# Recognition of RaiA by a minibinder

The target, ribosome-associated translation inhibitor RaiA from Lentisphaerota: MEITVSGRHFDVTEQIRQKVIDALTADFADLPLKIISATAVLDVQGNRAIADIVVNIKNLTAKAQVEDFDLYKAIDAAVLKAATQARKYLDKRQHHKNGETLVELEMKNAEKAKAVSEE

The starting binder, 91 residues long: QSLLFGGLSEENREALRSNPEPVRERYEREIEEIARSERLLLFEARQLMEKARSPRARRRLRRAARRLERSGSEEAKRELGRVMFEALADV

Here is the predicted structure of the unmutated complex.
Amino acid sequence: MEITVSGRHFDVTEQIRQKVIDALTADFADLPLKIISATAVLDVQGNRAIADIVVNIKNLTAKAQVEDFDLYKAIDAAVLKAATQARKYLDKRQHHKNGETLVELEMKNAEKAKAVSEE
Amino acid sequence: QSLLFGGLSEENREALRSNPEPVRERYEREIEEIARSERLLLFEARQLMEKARSPRARRRLRRAARRLERSGSEEAKRELGRVMFEALADV
């Protein structure tokens, strides 16, 4: 897994880089897929932080952007949203093979995404 | 490990209260890395201003941050780092 972590107009620390790696590892650990590459572009401006995460997997690019006062919370939320997209892709592929309808899958994913947004 | 101020966990807060010297040593290492970037250092200072309970600590942080914004000097960075550590117990 190749991971690139950069900051807009600032140098990321090793601690920040490791936080991104740990979040990706944790949230993708239980998915039957291999991350080809991931890019995190971070911004800190005033008292707000933005994490922009792109995760490349075979046949899927998962993307998320989250703003928060806390940089680490922004990273965690963006990685979770990307992992949710990957899970939705896997569920759609598996449900297609097993005959489960796409409507059922879309409802599950919508409920999960809504819960993440409300935090 | 979290960022010192913006991601200060309850575990790190407890360590600061119960055994401050290892926290100071860790702080010195982390602040040195953060201070390479004025923007990141100022971001962390603003995070601490939001969490500081004391109006005095908040004012000292704001003043030191503004000095850094105006000068960009290494002296201003060191002063802000010192003020931030002194305010750490106030969070």
């Amino acid at each position: 897994m190749e991971i690139t972590v950069s900051g807009r107009h600032f140098d990321v620390t090793e601690q920040i880089r490791q936080k991104v790696i740990d979040a990706l590892t944790a949230d993708f650990a239980d998915l039957p897929l291999k991350i080809i590459s991931a890019t995190a572009v971070l911004d800190v401006q005033g008292n707000r932080a933005i994490a922009d995460i792109v995760v490349n997997i075979k046949n899927l690019t998962a993307k998320a952007q989250v703003e928060d006062f806390d940089l680490y919370k922004a990273i965690d939320a963006a990685v979770l949203k990307a992992a949710t997209q990957a899970r939705k892709y896997l569920d759609k592929r598996q449900h297609h093979k097993n005959g489960e309808t796409l409507v059922e899958l879309e409802m599950k994913n919508a409920e999960k995404a809504k819960a993440v947004s409300e935090e | 490990q979290s960022l010192l101020f913006g991601g200060l966990s309850e575990e790190n807060r407890e360590a600061l209260r119960s055994n401050p010297e290892p926290v100071r040593e860790r702080y010195e290492r982390e602040i040195e890395e953060i201070a390479r970037s004025e923007r990141l250092l100022l971001f962390e200072a603003r995070q601490l201003m939001e969490k500081a309970r004391s109006p005095r600590a908040r004012r000292r942080l704001r003043r030191a941050a503004r000095r850094l914004e105006r000068s960009g000097s290494e002296e201003a960075k060191r002063e802000l780092g010192r003020v931030m550590f002194e305010a750490l117990a106030d969070v």

The site on RaiA spans a loop and adjoining helix (R8 to I16), a strand hairpin (D43 to A49), and a second loop running into a helix (F69 to Y72). The binder approaches with its N-terminal loop, helices 2 and 3, and the loop between them.

Every structure and outcome here is computed, and none is measured. Each variant is compared with the template, the best design up to that point.

## E33→Q

This change in binder helix 2 ranks better and becomes the template. Glutamine keeps glutamate's packing on target T13 and its hydrogen bond to the backbone of target E14, and adds packing on E14. Shedding a negative charge beside an acidic residue may explain the gain.

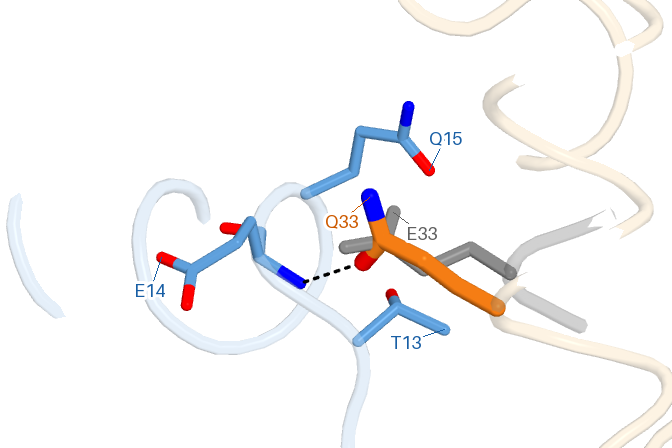
E33→Q near target T13, E14 and Q15, with the old side chain gray, the new one orange and target residues blue. Here and below, any dashes link polar atoms that lie close in one sampled model; the description keeps to bonds found in a majority of the models.

## Q33→K

Predicted binding is greatly reduced, so Q33 stays. The model cannot place the variant reliably. A positive charge might seem suited to target E14, but the hydrogen bond is to its backbone, and lysine lacks the side-chain oxygen that probably accepts it.

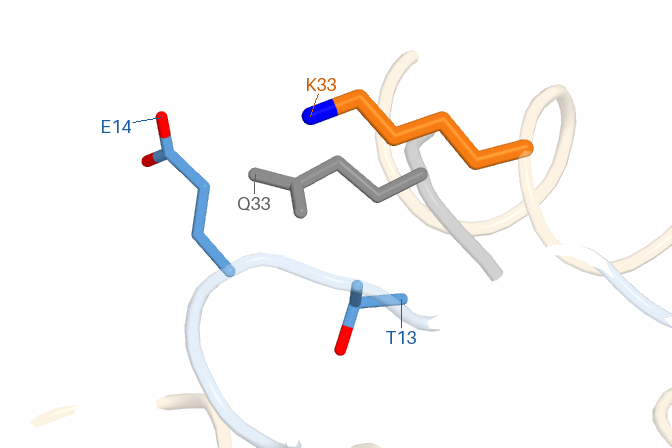
Q33→K near target T13 and E14.

## F43→Y

Tyrosine at this helix 3 position is predicted to be advantageous and is carried forward. The ring still lies against target V44, N47, R48, A49 and L71, and now there are hydrogen bonds to the backbone of target F69 and L71. The added hydroxyl seems to anchor a ring that already fits, although binder Q33 loses its packing on target E14.

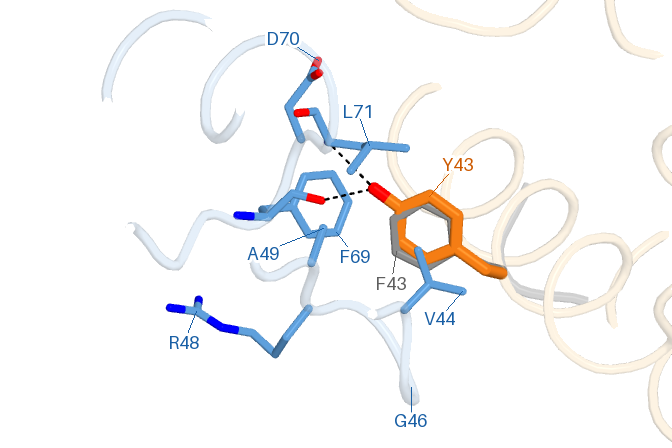
F43→Y among target V44, R48, A49, F69 and L71.

## R39→K

Predicted affinity is essentially unchanged, and the template keeps arginine. In helix 3, both residues touch target H9 and form a salt bridge with target D43. Lysine trades a hydrogen bond to the backbone of target V44 for one to that of R8, and packs on V44, while binder Q47 and E50 stop packing on target F69. The shared positive charge may be what matters.

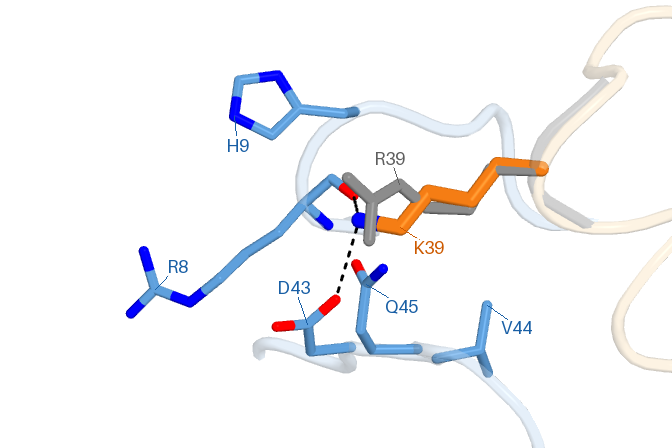
R39→K near target R8, H9, D43 and V44.

## F5→H

This variant is far less likely to bind, by the model, and is dropped. In the template, F5 reaches from the N-terminal loop to target I16, L71 and Y72. Smaller, polar histidine may cover that hydrophobic patch poorly in this setting, but there is no dependable pose to check.

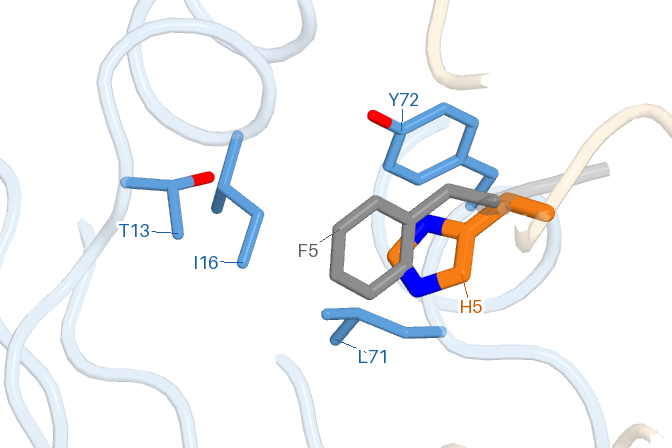
F5→H near target I16, L71 and Y72, with the variant laid onto the earlier design's pose.

## R36→K

The change ranks worse, and R36 is retained. Neither side chain makes a lasting contact with the target from this helix 2 position. Binder Q33 loses its hydrogen bond to the backbone of target E14, which suggests an indirect effect.

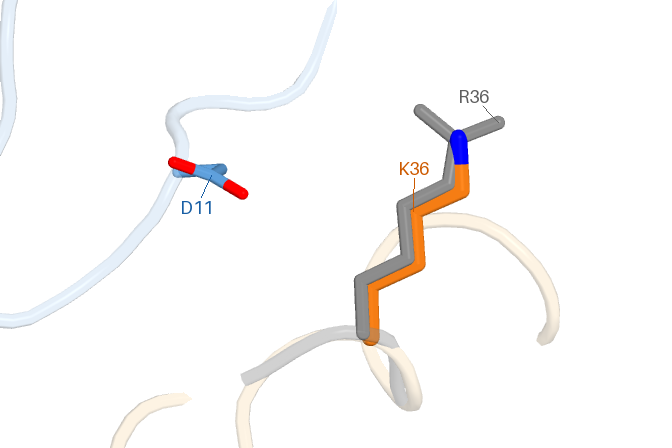
R36→K near target D11.

## Y27→L and Q33→A

Predicted affinity is lower for this helix 2 pair, which is discarded. Position 27 has no stable target contact before or after. Alanine at 33 only grazes target T13 and gives up the hydrogen bond to E14, while binder F5 slips off target I16. The lost bond is a plausible cause, but Y27→L may contribute.

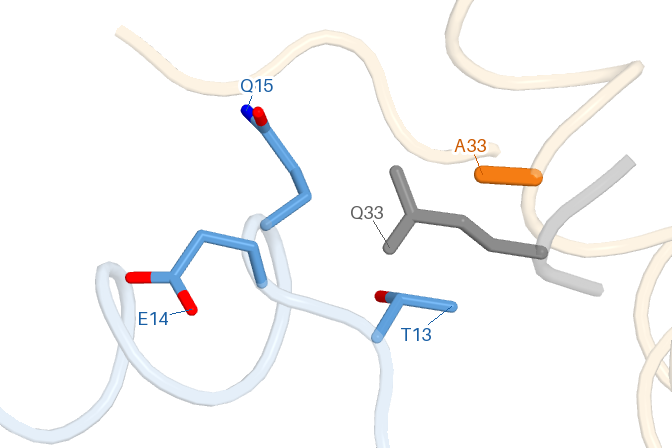
Q33→A near target T13, E14 and Q15.

## Q33→L

Leucine is predicted to be severely damaging, so glutamine remains. No trustworthy pose emerges. Leucine is similar in bulk but cannot hydrogen-bond through its side chain to the backbone of target E14, suggesting that filling the space is not enough.

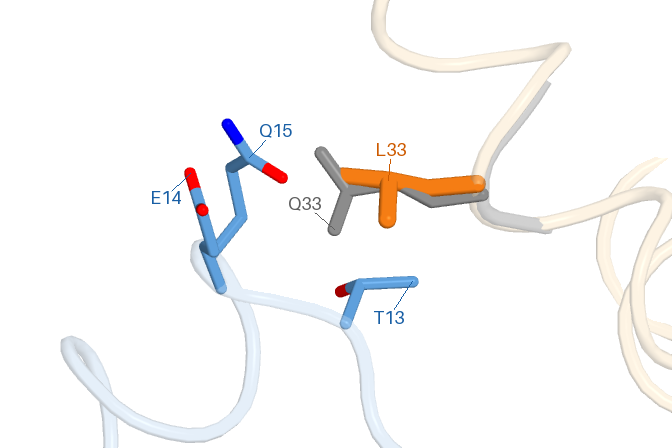
Q33→L near target T13, E14 and Q15, with the variant laid onto the earlier design's pose.

## F5→Y

Tyrosine is predicted to be tolerated, with no clear gain, and is not adopted. It keeps the contacts with target I16 and Y72 but loses L71, and its hydroxyl finds no partner on the target. Binder Q33 regains packing on target E14, while binder Q47 and E50 lose theirs on target F69.

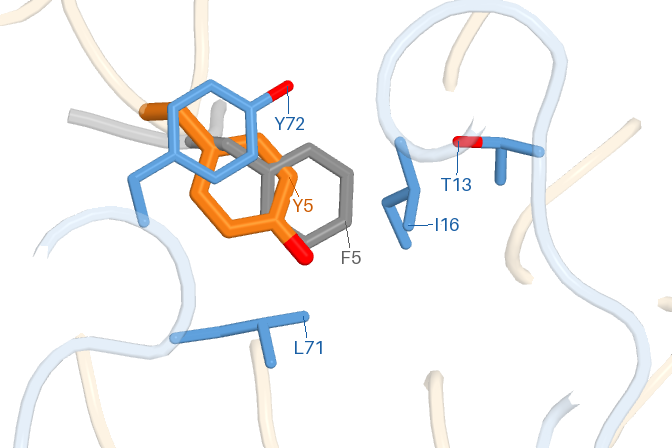
F5→Y near target I16, L71 and Y72.

## E30→K, R39→Y, R46→H and E50→I

Together these rank far worse, and none is kept. In the template, E30 lies against target Q15, R39 pairs with target D43, R46 rests on target G46 and N47, and E50 hydrogen-bonds to target N47 and touches F69. The variant's placement is uncertain. Removing the salt bridge is one possible cause, but the four changes cannot be separated.

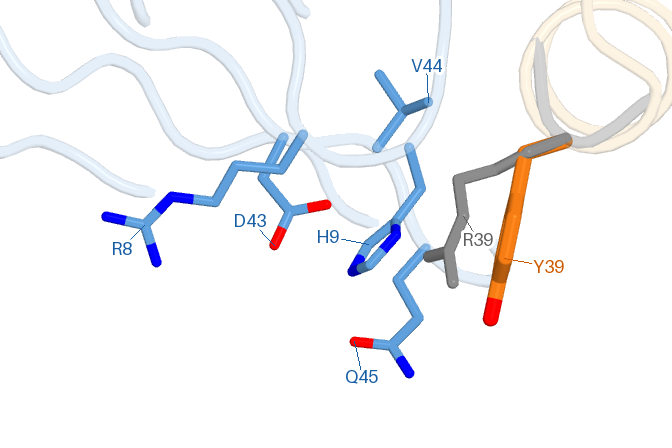
R39→Y near target H9, D43 and V44, with the variant laid onto the earlier design's pose.

## F5→H, R39→K, R46→K and Q47→N

Predicted binding is greatly improved, and all four changes enter the template. H5 leaves target I16 and L71, stays on Y72 and hydrogen-bonds to D70. K39 preserves the salt bridge with target D43 and bonds to the backbone of R8. K46 still rests on target G46 and N47. Binder N47 keeps the hydrogen bond to the backbone of target F69, though both it and binder E50 lose their packing there.

On their own, F5→H ranks far worse and R39→K about the same. Histidine's effect thus appears to depend on the accompanying changes, and no single one can take the credit.

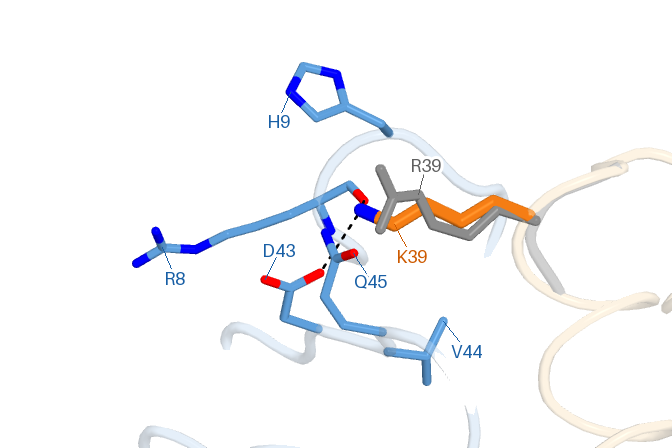
R39→K, one of the four changes, near target R8, H9, D43 and V44.

## E30→H

Predicted affinity is much lower, and E30 stays in helix 2. Histidine replaces packing on target Q15 with a hydrogen bond to it. However, binder H5 loses its bond to target D70, and binder Q33 loses both its bond and its packing at target E14. The new bond seems to come at the cost of the wider fit.

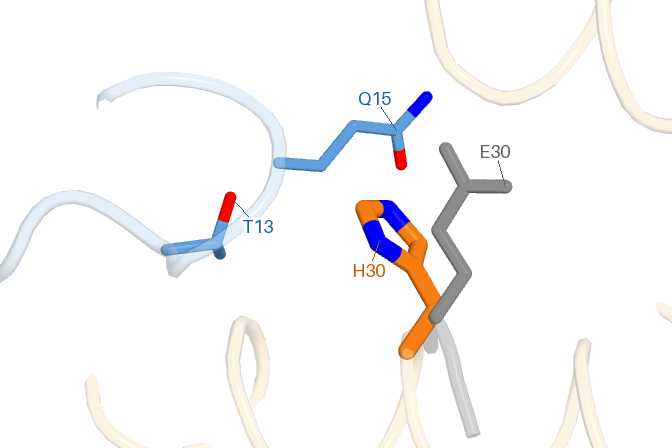
E30→H near target T13 and Q15.

## K46→T and K51→N

This helix 3 pair ranks worse and is set aside. Threonine keeps lysine's contacts with target G46 and N47, but neutral N51 gives up a salt bridge with target D70. That loss is the likelier explanation, though neither change is tested alone.

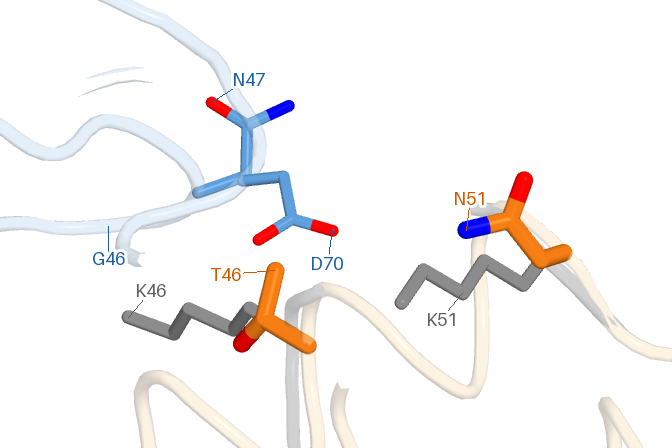
K46→T and K51→N near target G46, N47 and D70.

## L41→Y and E50→L

The model finds this variant more likely to bind, and both helix 3 changes are carried forward. Neither residue at 41 holds a contact with the target. E50 packs only on target N47, whereas leucine also reaches F69, a natural partner for a hydrophobic side chain. That may offset the loss of binder N47's hydrogen bond to the F69 backbone, although Y41 could help indirectly.

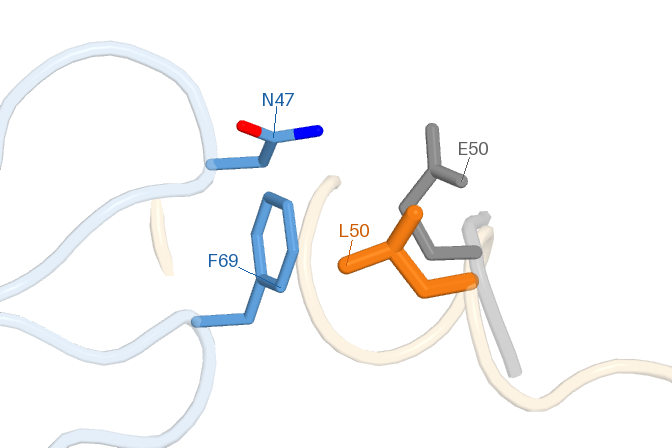
E50→L near target N47 and F69.

## Q33→N and L40→M

Predicted binding is sharply reduced, and the template stands. Asparagine, one carbon shorter than glutamine, loses the bond to target E14 and merely brushes T13 and Q15. In helix 3, methionine keeps leucine's contact with target F10 but trades I16 for V44. New contacts form at target T13 and F10, while others with Q15 and Y72 vanish. Either change could drive this rearrangement.

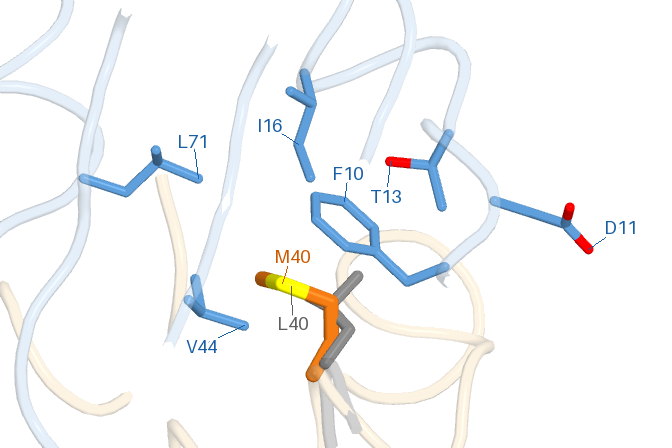
L40→M near target F10, I16 and V44.

## H5→F and L50→A

These changes are predicted to be damaging and are not kept. Phenylalanine recovers target I16 and L71 and gains a backbone-to-backbone hydrogen bond with Y72, but forfeits histidine's bond to D70. Alanine loses target F69 and scarcely reaches target N47. Binder N47 gains hydrogen bonds while binder Q1 and Q33 lose theirs, so the cause cannot be narrowed to one position.

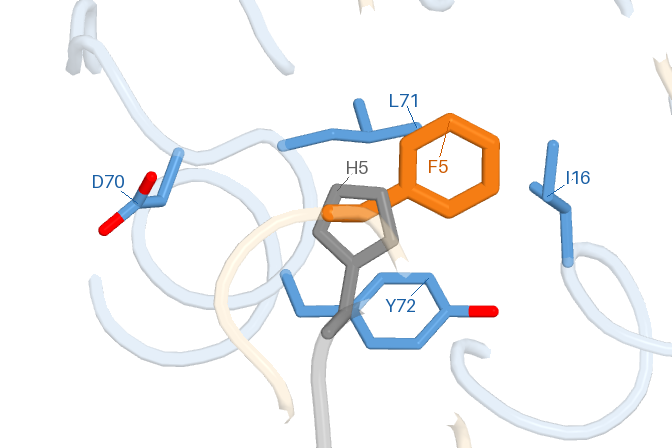
H5→F near target I16, D70, L71 and Y72.

## K39→E

Reversing the charge ranks far worse, so lysine remains. Glutamate retains only the contact with target H9, losing the salt bridge with D43, the bond to R8 and the packing on V44. Repulsion from D43 is a likely factor, consistent with arginine and lysine ranking alike here.

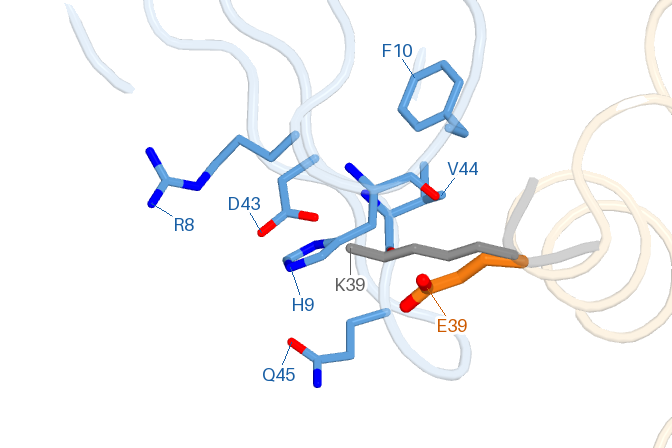
K39→E near target R8, H9, D43 and V44.

## Y43→F and L50→S

Predicted affinity is far lower, and both changes are dropped. Phenylalanine loses the hydrogen bonds to the backbone of target F69 and L71, along with packing on L71. Serine keeps no lasting target contact, and binder K46 comes away from target G46 and N47. The result agrees with the earlier gain from F43→Y, though losing L50 may add to it.

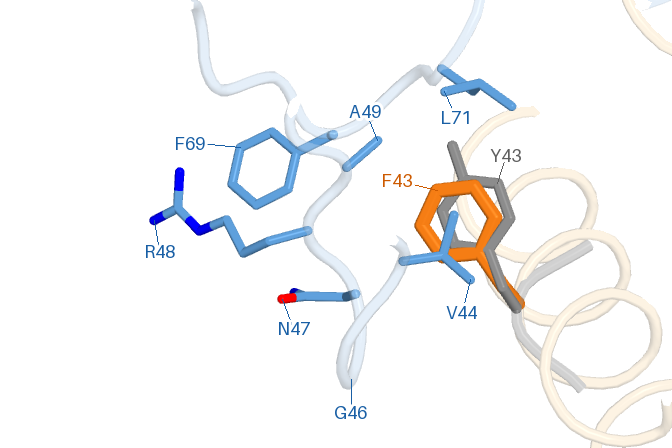
Y43→F among target V44, A49, F69 and L71.

## I34→H

By the model, this helix 2 variant is much less likely to bind, and I34 stays. Isoleucine hardly meets target T13, and the variant has no reliable pose, so the contacts do not explain the result. I34 may support the binder's own fold.

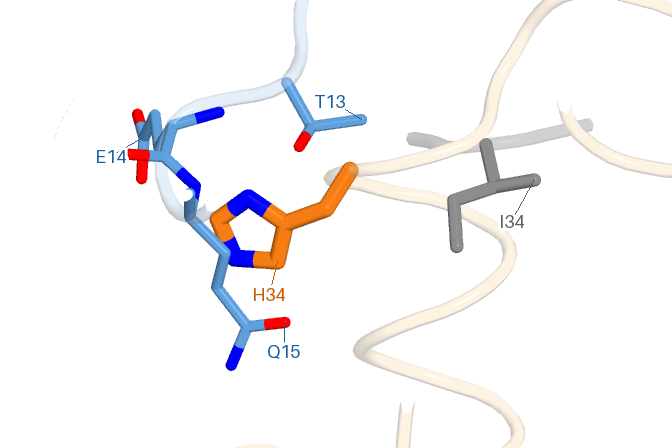
I34→H near target T13, E14 and Q15, with the variant laid onto the earlier design's pose.

## What RaiA asks of a binder

The best design is the template reached with L41→Y and E50→L: QSLLHGGLSEENREALRSNPEPVRERYEREIEQIARSEKLYLYEAKNLMLKARSPRARRRLRRAARRLERSGSEEAKRELGRVMFEALADV

It also carries F5→H, E33→Q, R39→K, F43→Y, R46→K and Q47→N. It ranks far better than the start, and its interface is predicted with confidence.

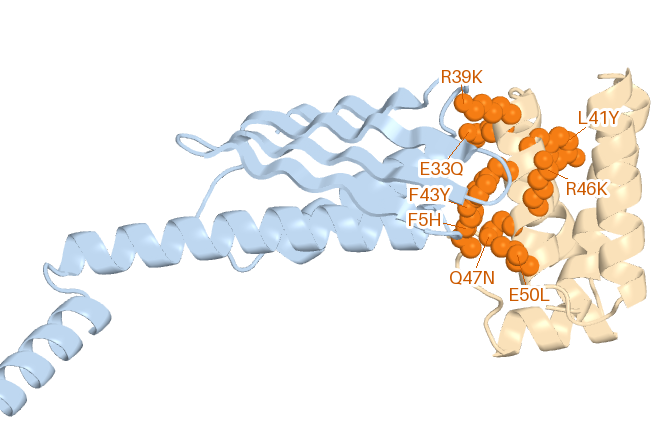
The final complex, with the target pale blue, the binder pale orange and side chains that differ from the start as orange spheres.

The predictions favor tyrosine at binder position 43, its ring against the target hairpin and its hydroxyl within reach of the F69 and L71 backbone. They favor glutamine at 33 to meet the backbone of target E14, and lysine or arginine at 39 opposite target D43.

Evidence from combined changes also supports K51 opposite target D70, leucine at 40 on target F10 and I16, and leucine at 50 on target F69. Histidine at 5, bonded to target D70, is favored only with its companion changes.

The predictions argue against lysine, leucine and probably shorter side chains at 33, a negative charge at 39, and probably small residues at 50. E30, I34 and R36 are best retained: each makes little or no direct contact, yet the replacement tried alone at each lowers predicted binding.